Editing a minibinder against the chaperone modulatory protein CbpM

Target, CbpM from Hyphomicrobiales: MTPTTPPTSSPTSSPTSSPMSQQDFLVHSGIEVVTLEIWLDRQWILPDRTAGDPRFTAMDLARARLIRDLIRDFGVNDEGVGVILHLTDQLYDLRRALTALRDAQAAP

Starting binder: MKTEKELKKEKFERFMYRMALFYFESQGIEPTDEEMFEEKKELEGLYPTEKQREEFIEFLDNL

Folding the sequences together gives this model.
């Protein structure tokens, strides 16, 4: 019987490499649809729309949670959120590229 | 010691902890306490002086 990992807030279940629908994203992120529409319009969340309907990934979920916490817990204004998201995207792209390079060079 | 200065220091540390959490969440990783501490320290090391840390928080507060 199992549960239940329940979670509402944690998509540990990770279909992670699988995109989720907007409704699933709202459930996992805990934001309201009006808020998501605003953040999509600001391009703070950039789901894949190539199949028509938006598809959201674990990175999108992490970004939504970060945006919420920046505003709620740190009082960051709209321009600051955009700057932070841009810089963290660049940081983590670089870190992933460095990790991939290191792993290719150290492959057994 | 000014209260404002202590509040900025605490805010800097909370901010870097939150960014460390984002680093792991974006990868789908559940970090141990040690992994969180190490990532937070790496991020804090980008601002090696107290002046730089205060300036970062002032920048954040005044956007």
């Amino acid at each position: 019987m199992t549960p239940t990992t329940p979670p509402t807030s944690s998509p540990t279940s990770s279909p992670t490499s699988s995109p989720m629908s907007q409704q699933d994203f709202l459930v996992h992120s805990g934001i309201e649809v009006v808020t998501l529409e605003i953040w999509l319009d600001r391009q703070w969340i950039l789901p894949d729309r190539t199949a028509g309907d938006p598809r959201f990934t674990a990175m999108d979920l992490a970004r939504a949670r970060l945006i919420r916490d920046l505003i709620r817990d740190f009082g960051v204004n709209d321009e600051g959120v955009g700057v932070i998201l841009h810089l963290t995207d660049q940081l983590y792209d670089l870190r992933r590229a460095l990790t991939a390079l290191r792993d290719a060079q150290a492959a057994p | 010691m000014k209260t404002e200065k202590e509040l900025k220091k605490e805010k800097f540390e909370r901010f870097m902890y939150r960014m460390a959490l984002f680093y792991f969440e974006s990868q789908g990783i559940e970090p141990t306490d040690e992994e969180m501490f190490e990532e937070k320290k790496e991020l804090e090391g980008l601002y090696p002086t107290e002046k730089q840390r205060e300036e970062f928080i002032e920048f954040l507060d005044n956007l």

Binding was never measured; every structure and outcome here is a computed prediction.

1. What is the effect of the binder edit Glu39Lys on binding? Prediction: Negative. In the starting design, Glu39 on the binder's second helix forms a salt bridge with target Arg95. Lysine finds no steady partner, and packing against target Thr88 and Tyr92 is lost elsewhere. A positive side chain probably suits the neighbourhood of this arginine poorly.

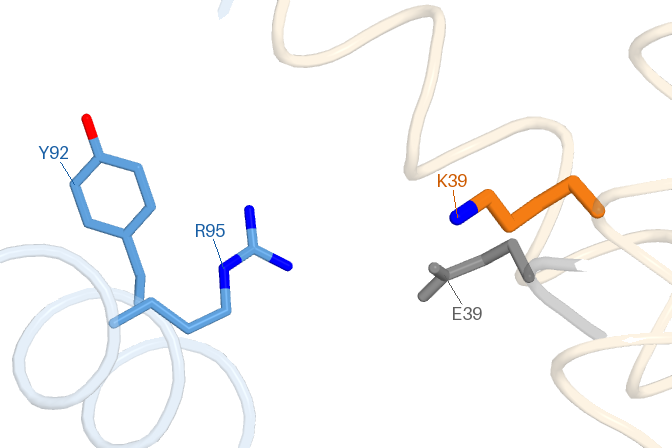
Glu39Lys with target Tyr92 and Arg95, showing the old side chain in gray, the new one in orange and target residues in blue. Only one of the repeated predictions is pictured each time, with dashes for its possible hydrogen bonds; the text follows the consensus of the predictions, so the two can differ.

2. Imagine a binder that differs from the starting design only by Glu42Arg. How would its affinity compare? Prediction: Roughly unchanged, and the edit is not kept. Glu42, on the second helix, has no steady target contact. Arginine brings a like charge near target Arg95, but replaces no salt bridge, which may be why it is tolerated.

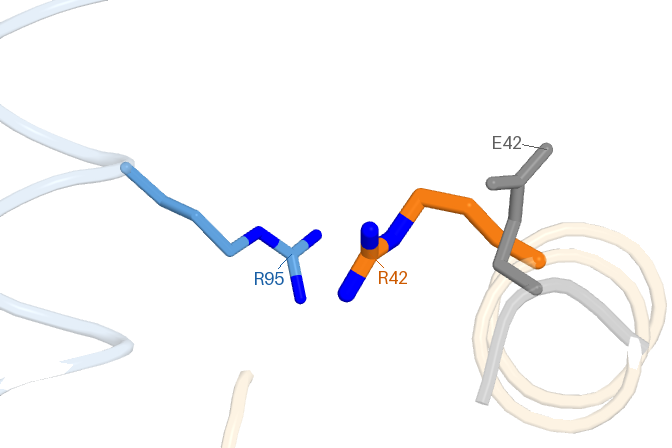
Glu42Arg with target Arg95.

3. Suppose the budget covers only variants expected to improve binding. Does Ser26Glu qualify? Prediction: It doesn't; binding goes down. Ser26, on the first helix, rests against target Met59. Glutamate only grazes that residue and target Ala62, Tyr92 and Arg96, while binder Phe22 loses its own contact with Met59. A longer, charged side chain seems a poor match for this nonpolar spot.

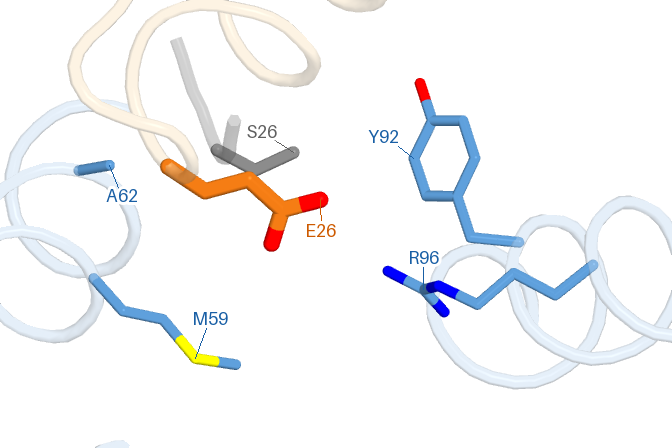
Ser26Glu with target Met59, Ala62, Tyr92 and Arg96.

4. How would Met19Ile change the interaction with the target? Prediction: It would strengthen it, making this variant the best design so far. Met19, on the first helix, lies against target Leu66 and Thr88, and its backbone hydrogen-bonds to target Tyr92. Isoleucine instead packs against Tyr92, and binder Tyr23 loses contact with target Arg95. A less flexible, branched side chain may cost less to hold in place, but the contacts alone do not explain the gain.

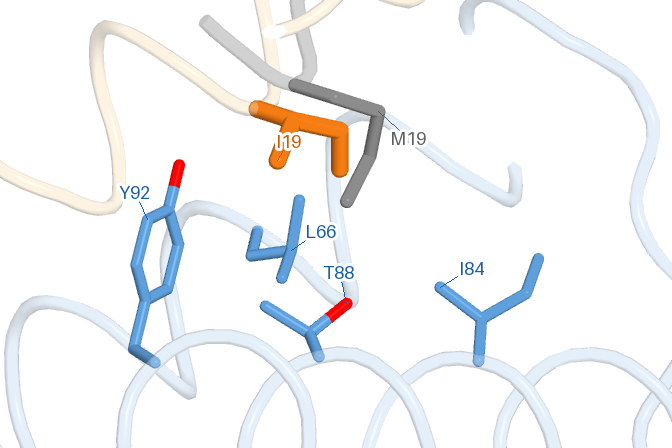
Met19Ile with target Leu66, Ile84, Thr88 and Tyr92.

5. With Ile19 carried forward, does Leu43Val represent an improvement in binding? Prediction: No, a regression. At this second-helix position, leucine and valine both merely brush target Leu91 and Tyr92, and binder Leu46 gains contact with Leu91. These contacts leave the decline unexplained, although valine's lower preference for helices could contribute.

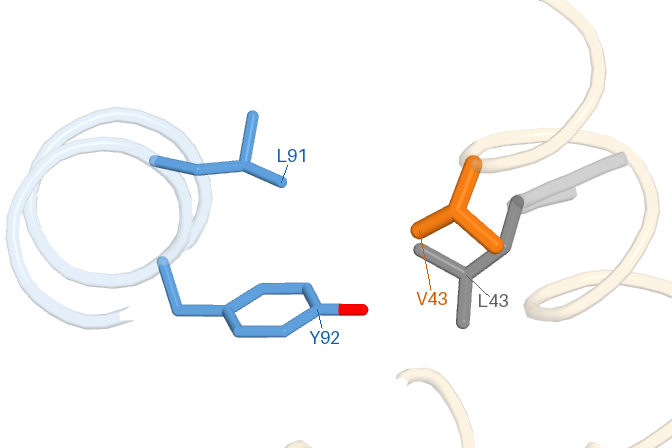
Leu43Val with target Leu91 and Tyr92.

6. In brief, what is the effect of Arg18Asn on binding? Prediction: Strongly negative. From the first helix, Arg18 forms a salt bridge with target Asp69, hydrogen-bonds to the backbone of target Arg65 and lies along target Leu66 and Phe74. With asparagine, the binder cannot be placed reliably on the target. The short, neutral side chain probably lacks the reach and charge to pair with Asp69.

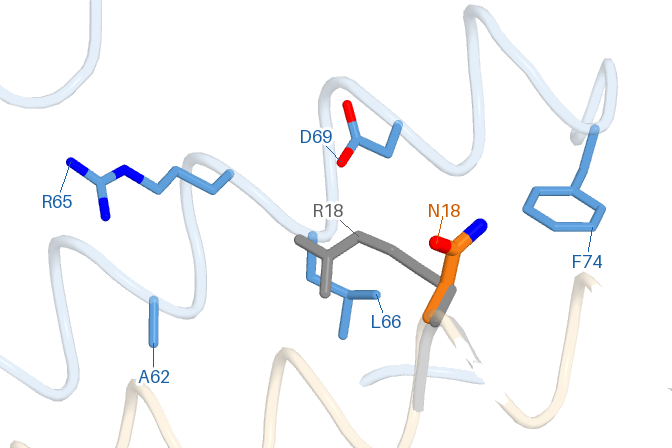
Arg18Asn laid onto the earlier design's pose, with target Arg65, Leu66, Asp69 and Phe74.

7. Imagine a binder that differs from the best design so far only by Phe15Met/Ile19Val/Ser26Phe. How would its affinity compare? Prediction: Much lower. Before these first-helix edits, Phe15 nestles against target Leu70, Phe74 and Ile84, Ile19 meets target Tyr92, and Ser26 meets target Met59. The variant has no trustworthy bound arrangement. Reduced packing at 15 or 19, or crowding at 26, could be responsible, but the effects cannot be separated.

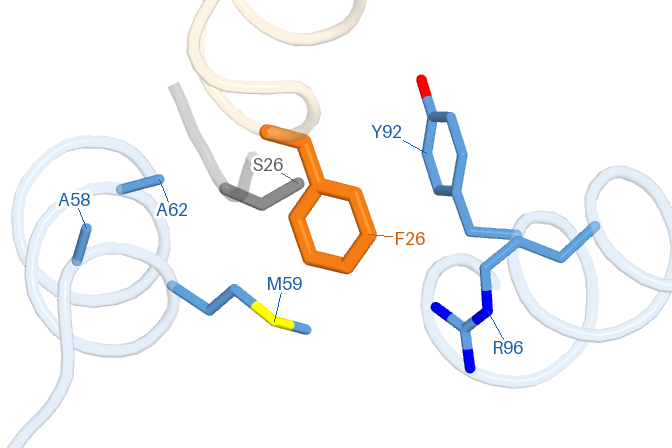
Ser26Phe with target Ala58, Met59, Ala62, Tyr92 and Arg96.

8. If only variants expected to bind better are worth making, does Phe22Glu qualify? Prediction: It doesn't; binding falls sharply. Phe22, on the first helix, sits among target Met59, Ala62, Arg63, Leu66, Thr88 and Tyr92. With glutamate, the binder's placement becomes uncertain. The likely cost is losing a broad aromatic surface while putting a charge into a largely nonpolar site.

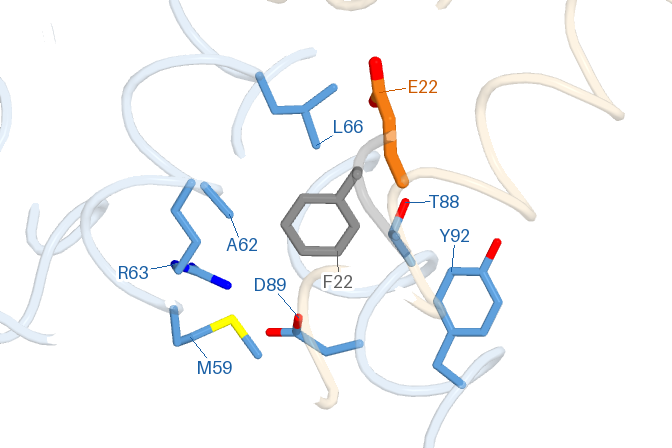
Phe22Glu laid onto the earlier design's pose, with target Met59, Ala62, Arg63, Leu66, Thr88 and Tyr92.

9. How would Arg14Gln/Gly28Ser/Glu39Lys change the interaction? Prediction: It would weaken it greatly. Gln14 on the first helix preserves the contact with target Phe74, and loop residue 28 skims target Ala58 as before. Lys39 forfeits the salt bridge to target Arg95 and a hydrogen bond to target Tyr92, and binder Ile19 and Phe22 lose contact with that tyrosine. Glu39Lys is unfavorable alone in the starting design, so it probably contributes, though the other edits may add to the loss.

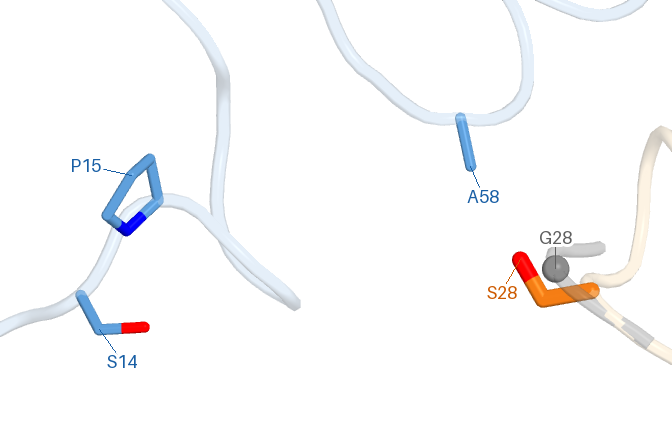
Gly28Ser with target Ser14, Pro15 and Ala58.

10. Does the Arg14Gly/Arg18Met/Leu63Arg variant represent an improvement in binding? Prediction: No, a large regression. Beforehand, Arg14 touches target Phe74, Arg18 pairs with target Asp69, and the binder's terminal Leu63 rests on target Gly80 while its backbone hydrogen-bonds to target Asn77. No dependable complex emerges afterwards. Losing the charge at 18 is a plausible cause, as with Arg18Asn, but glycine in a helix or arginine at the tail may also matter.

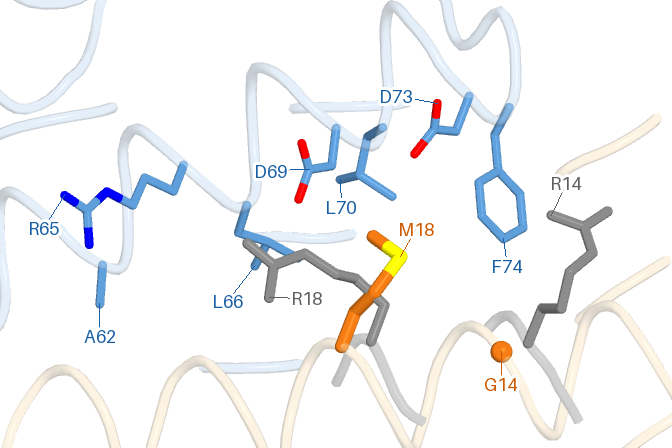
Arg14Gly/Arg18Met with target Arg65, Leu66, Asp69, Asp73 and Phe74.

11. In short, what is the effect of Phe22Thr/Glu39Gly/Leu43Phe on binding? Prediction: Strongly negative. Thr22 still reaches target Ala62, Leu66 and Tyr92, but no longer Met59, Arg63 or Thr88. Gly39 loses the links to target Tyr92 and Arg95, and binder Arg18 lets go of target Arg65 and Leu66. Phe43 gains packing against target Leu91, Tyr92 and Arg95, and binder Glu42 pairs with Arg95, but these additions apparently cannot offset the combined losses.

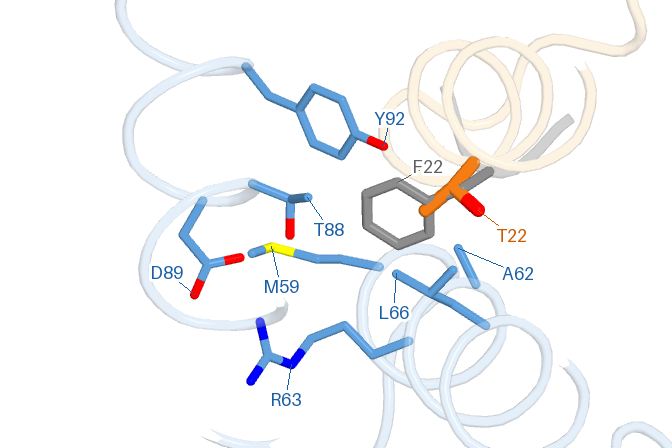
Phe22Thr with target Met59, Ala62, Arg63, Leu66, Thr88 and Tyr92.

12. Picture the best design so far with only Tyr23Phe added. How would its affinity compare? Prediction: Lower. Without its hydroxyl, this first-helix ring still meets target Tyr92 and also reaches target Leu91, while binder Glu42 gains a salt bridge with target Arg95. However, binder Ile19 and Phe22 lose their packing against Tyr92, so the cost may come from shifts in neighbouring side chains.

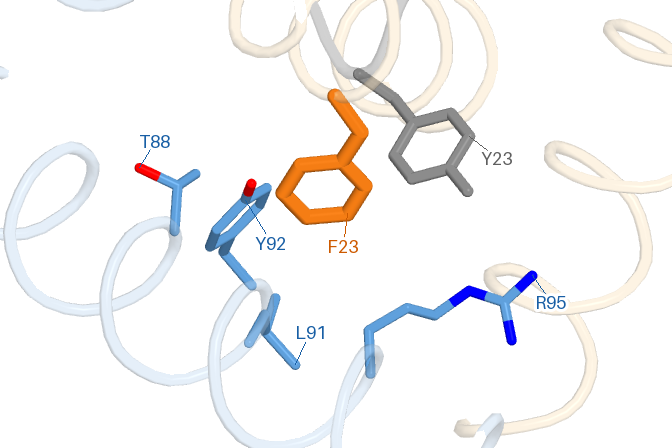
Tyr23Phe with target Thr88, Leu91, Tyr92 and Arg95.

13. On a budget reserved for predicted gains in binding, does Arg18Lys qualify? Prediction: It doesn't; binding is about flat, and Arg18 stays. Lysine keeps the salt bridge and packing with target Asp69 but gives up target Arg65, Leu66 and Phe74. Binder Ile19 picks up Leu66, and binder Glu42 pairs with target Arg95. Set beside Arg18Asn, this suggests that a positive charge able to reach Asp69 is the main requirement here.

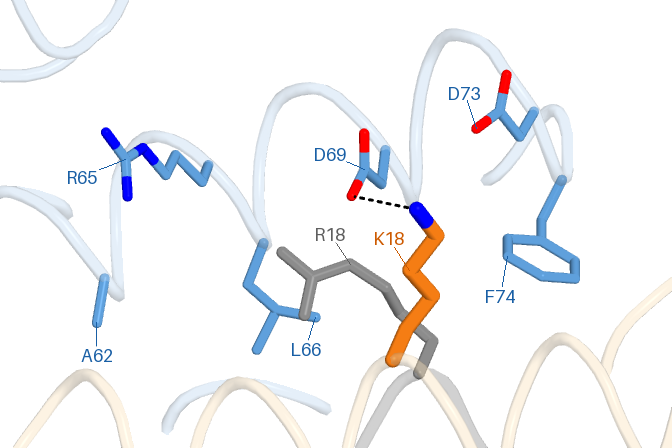
Arg18Lys with target Arg65, Leu66, Asp69 and Phe74.

14. How would Ala20Tyr change the interaction? Prediction: It would weaken it greatly. Ala20, on the first helix, has only a glancing contact with target Tyr92, and tyrosine makes no lasting contact. Although binder Tyr23 regains target Arg95, binder Arg18 loses target Phe74 and binder Glu39 loses its hydrogen bond to Tyr92. The bulky ring may disturb how the binder's helices fit together, but the contacts do not establish this.

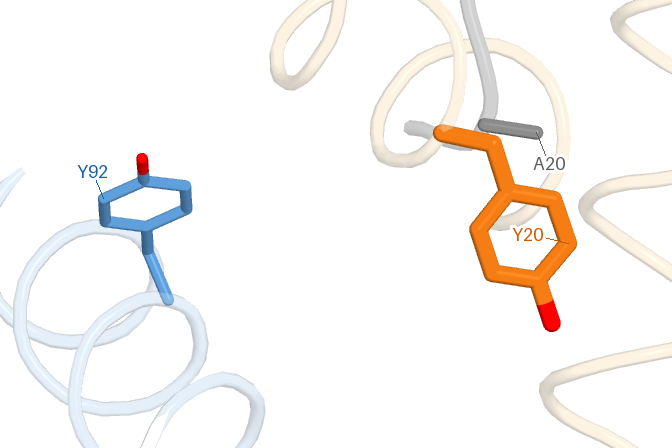
Ala20Tyr with target Tyr92.

15. Is Phe15Glu/Ser26Glu/Gln27Ile an improvement in binding? Prediction: No, a large regression. These first-helix edits leave the binder without a convincing position on the target. Phe15Glu replaces the ring facing target Leu70, Phe74 and Ile84 with a charge, probably a poor fit for that oily patch. Ser26Glu, beside target Met59, is already unfavorable alone, whereas Gln27 has no steady contact to lose. Each edit's share is unknown.

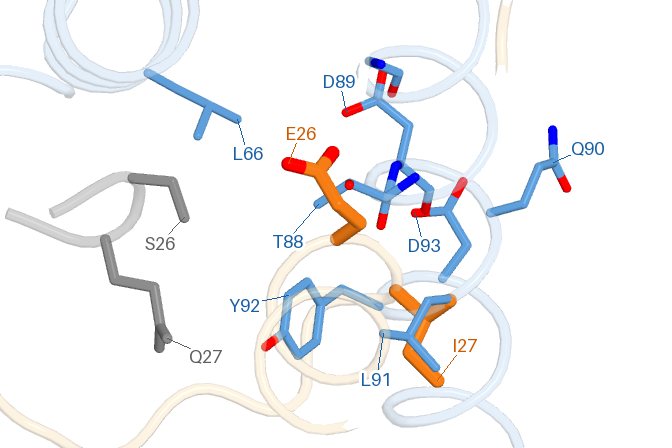
Ser26Glu/Gln27Ile laid onto the earlier design's pose, with target Thr88, Asp89, Tyr92 and Asp93 among the residues drawn.

16. What is the effect of Tyr23Ala/Glu35Gln/Phe59Trp on binding? Prediction: Positive, and all three edits are kept. On the third helix, Trp59 reaches target Val83, where Phe59 has no steady contact. Ala23 still touches target Tyr92, and second-helix position 35 remains without a steady target partner. Binder Leu46 gains target Leu91, while binder Phe22 loses Tyr92. Wider nonpolar contact may explain the gain, but no single edit can be credited.

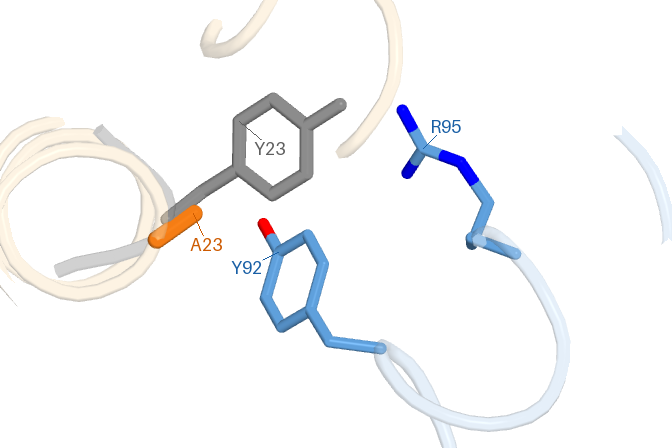
Tyr23Ala with target Tyr92 and Arg95.

The best design overall carries Met19Ile/Tyr23Ala/Glu35Gln/Phe59Trp and is predicted to bind far better than the starting design.

Final binder: MKTEKELKKEKFERFMYRIALFAFESQGIEPTDEQMFEEKKELEGLYPTEKQREEFIEWLDNL

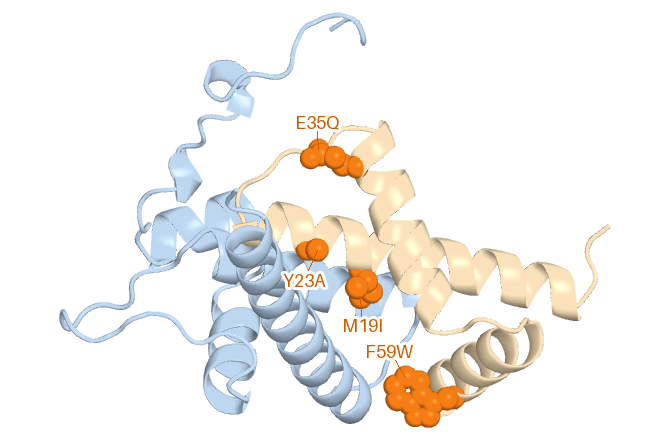
The final complex, with the target in pale blue, the binder in pale orange and the side chains that differ from the start as orange spheres.

Against CbpM, the predictions favor a first helix with a nonpolar face. Aromatic Phe15 covers target Leu70, Phe74 and Ile84, Phe22 fills the site around target Met59, Ala62 and Leu66, and Ile19, the only edit to help on its own, meets target Tyr92. They also favor complementary charges: arginine or lysine at binder position 18 for target Asp69, and glutamate at 39 for target Arg95 and Tyr92. Small side chains appear to suit binder positions 20 and 26. Ala23, Gln35 and Trp59 are favored as a set, with the tryptophan extending the interface to target Val83.

In the binder, the predictions argue against a short, neutral residue at 18, a reversed charge at 39, glutamate at 22 or 26, a bulky ring at 20, and the seemingly mild Leu43Val and Tyr23Phe. Replacing Phe15 also looks risky, though that evidence comes only from combined edits.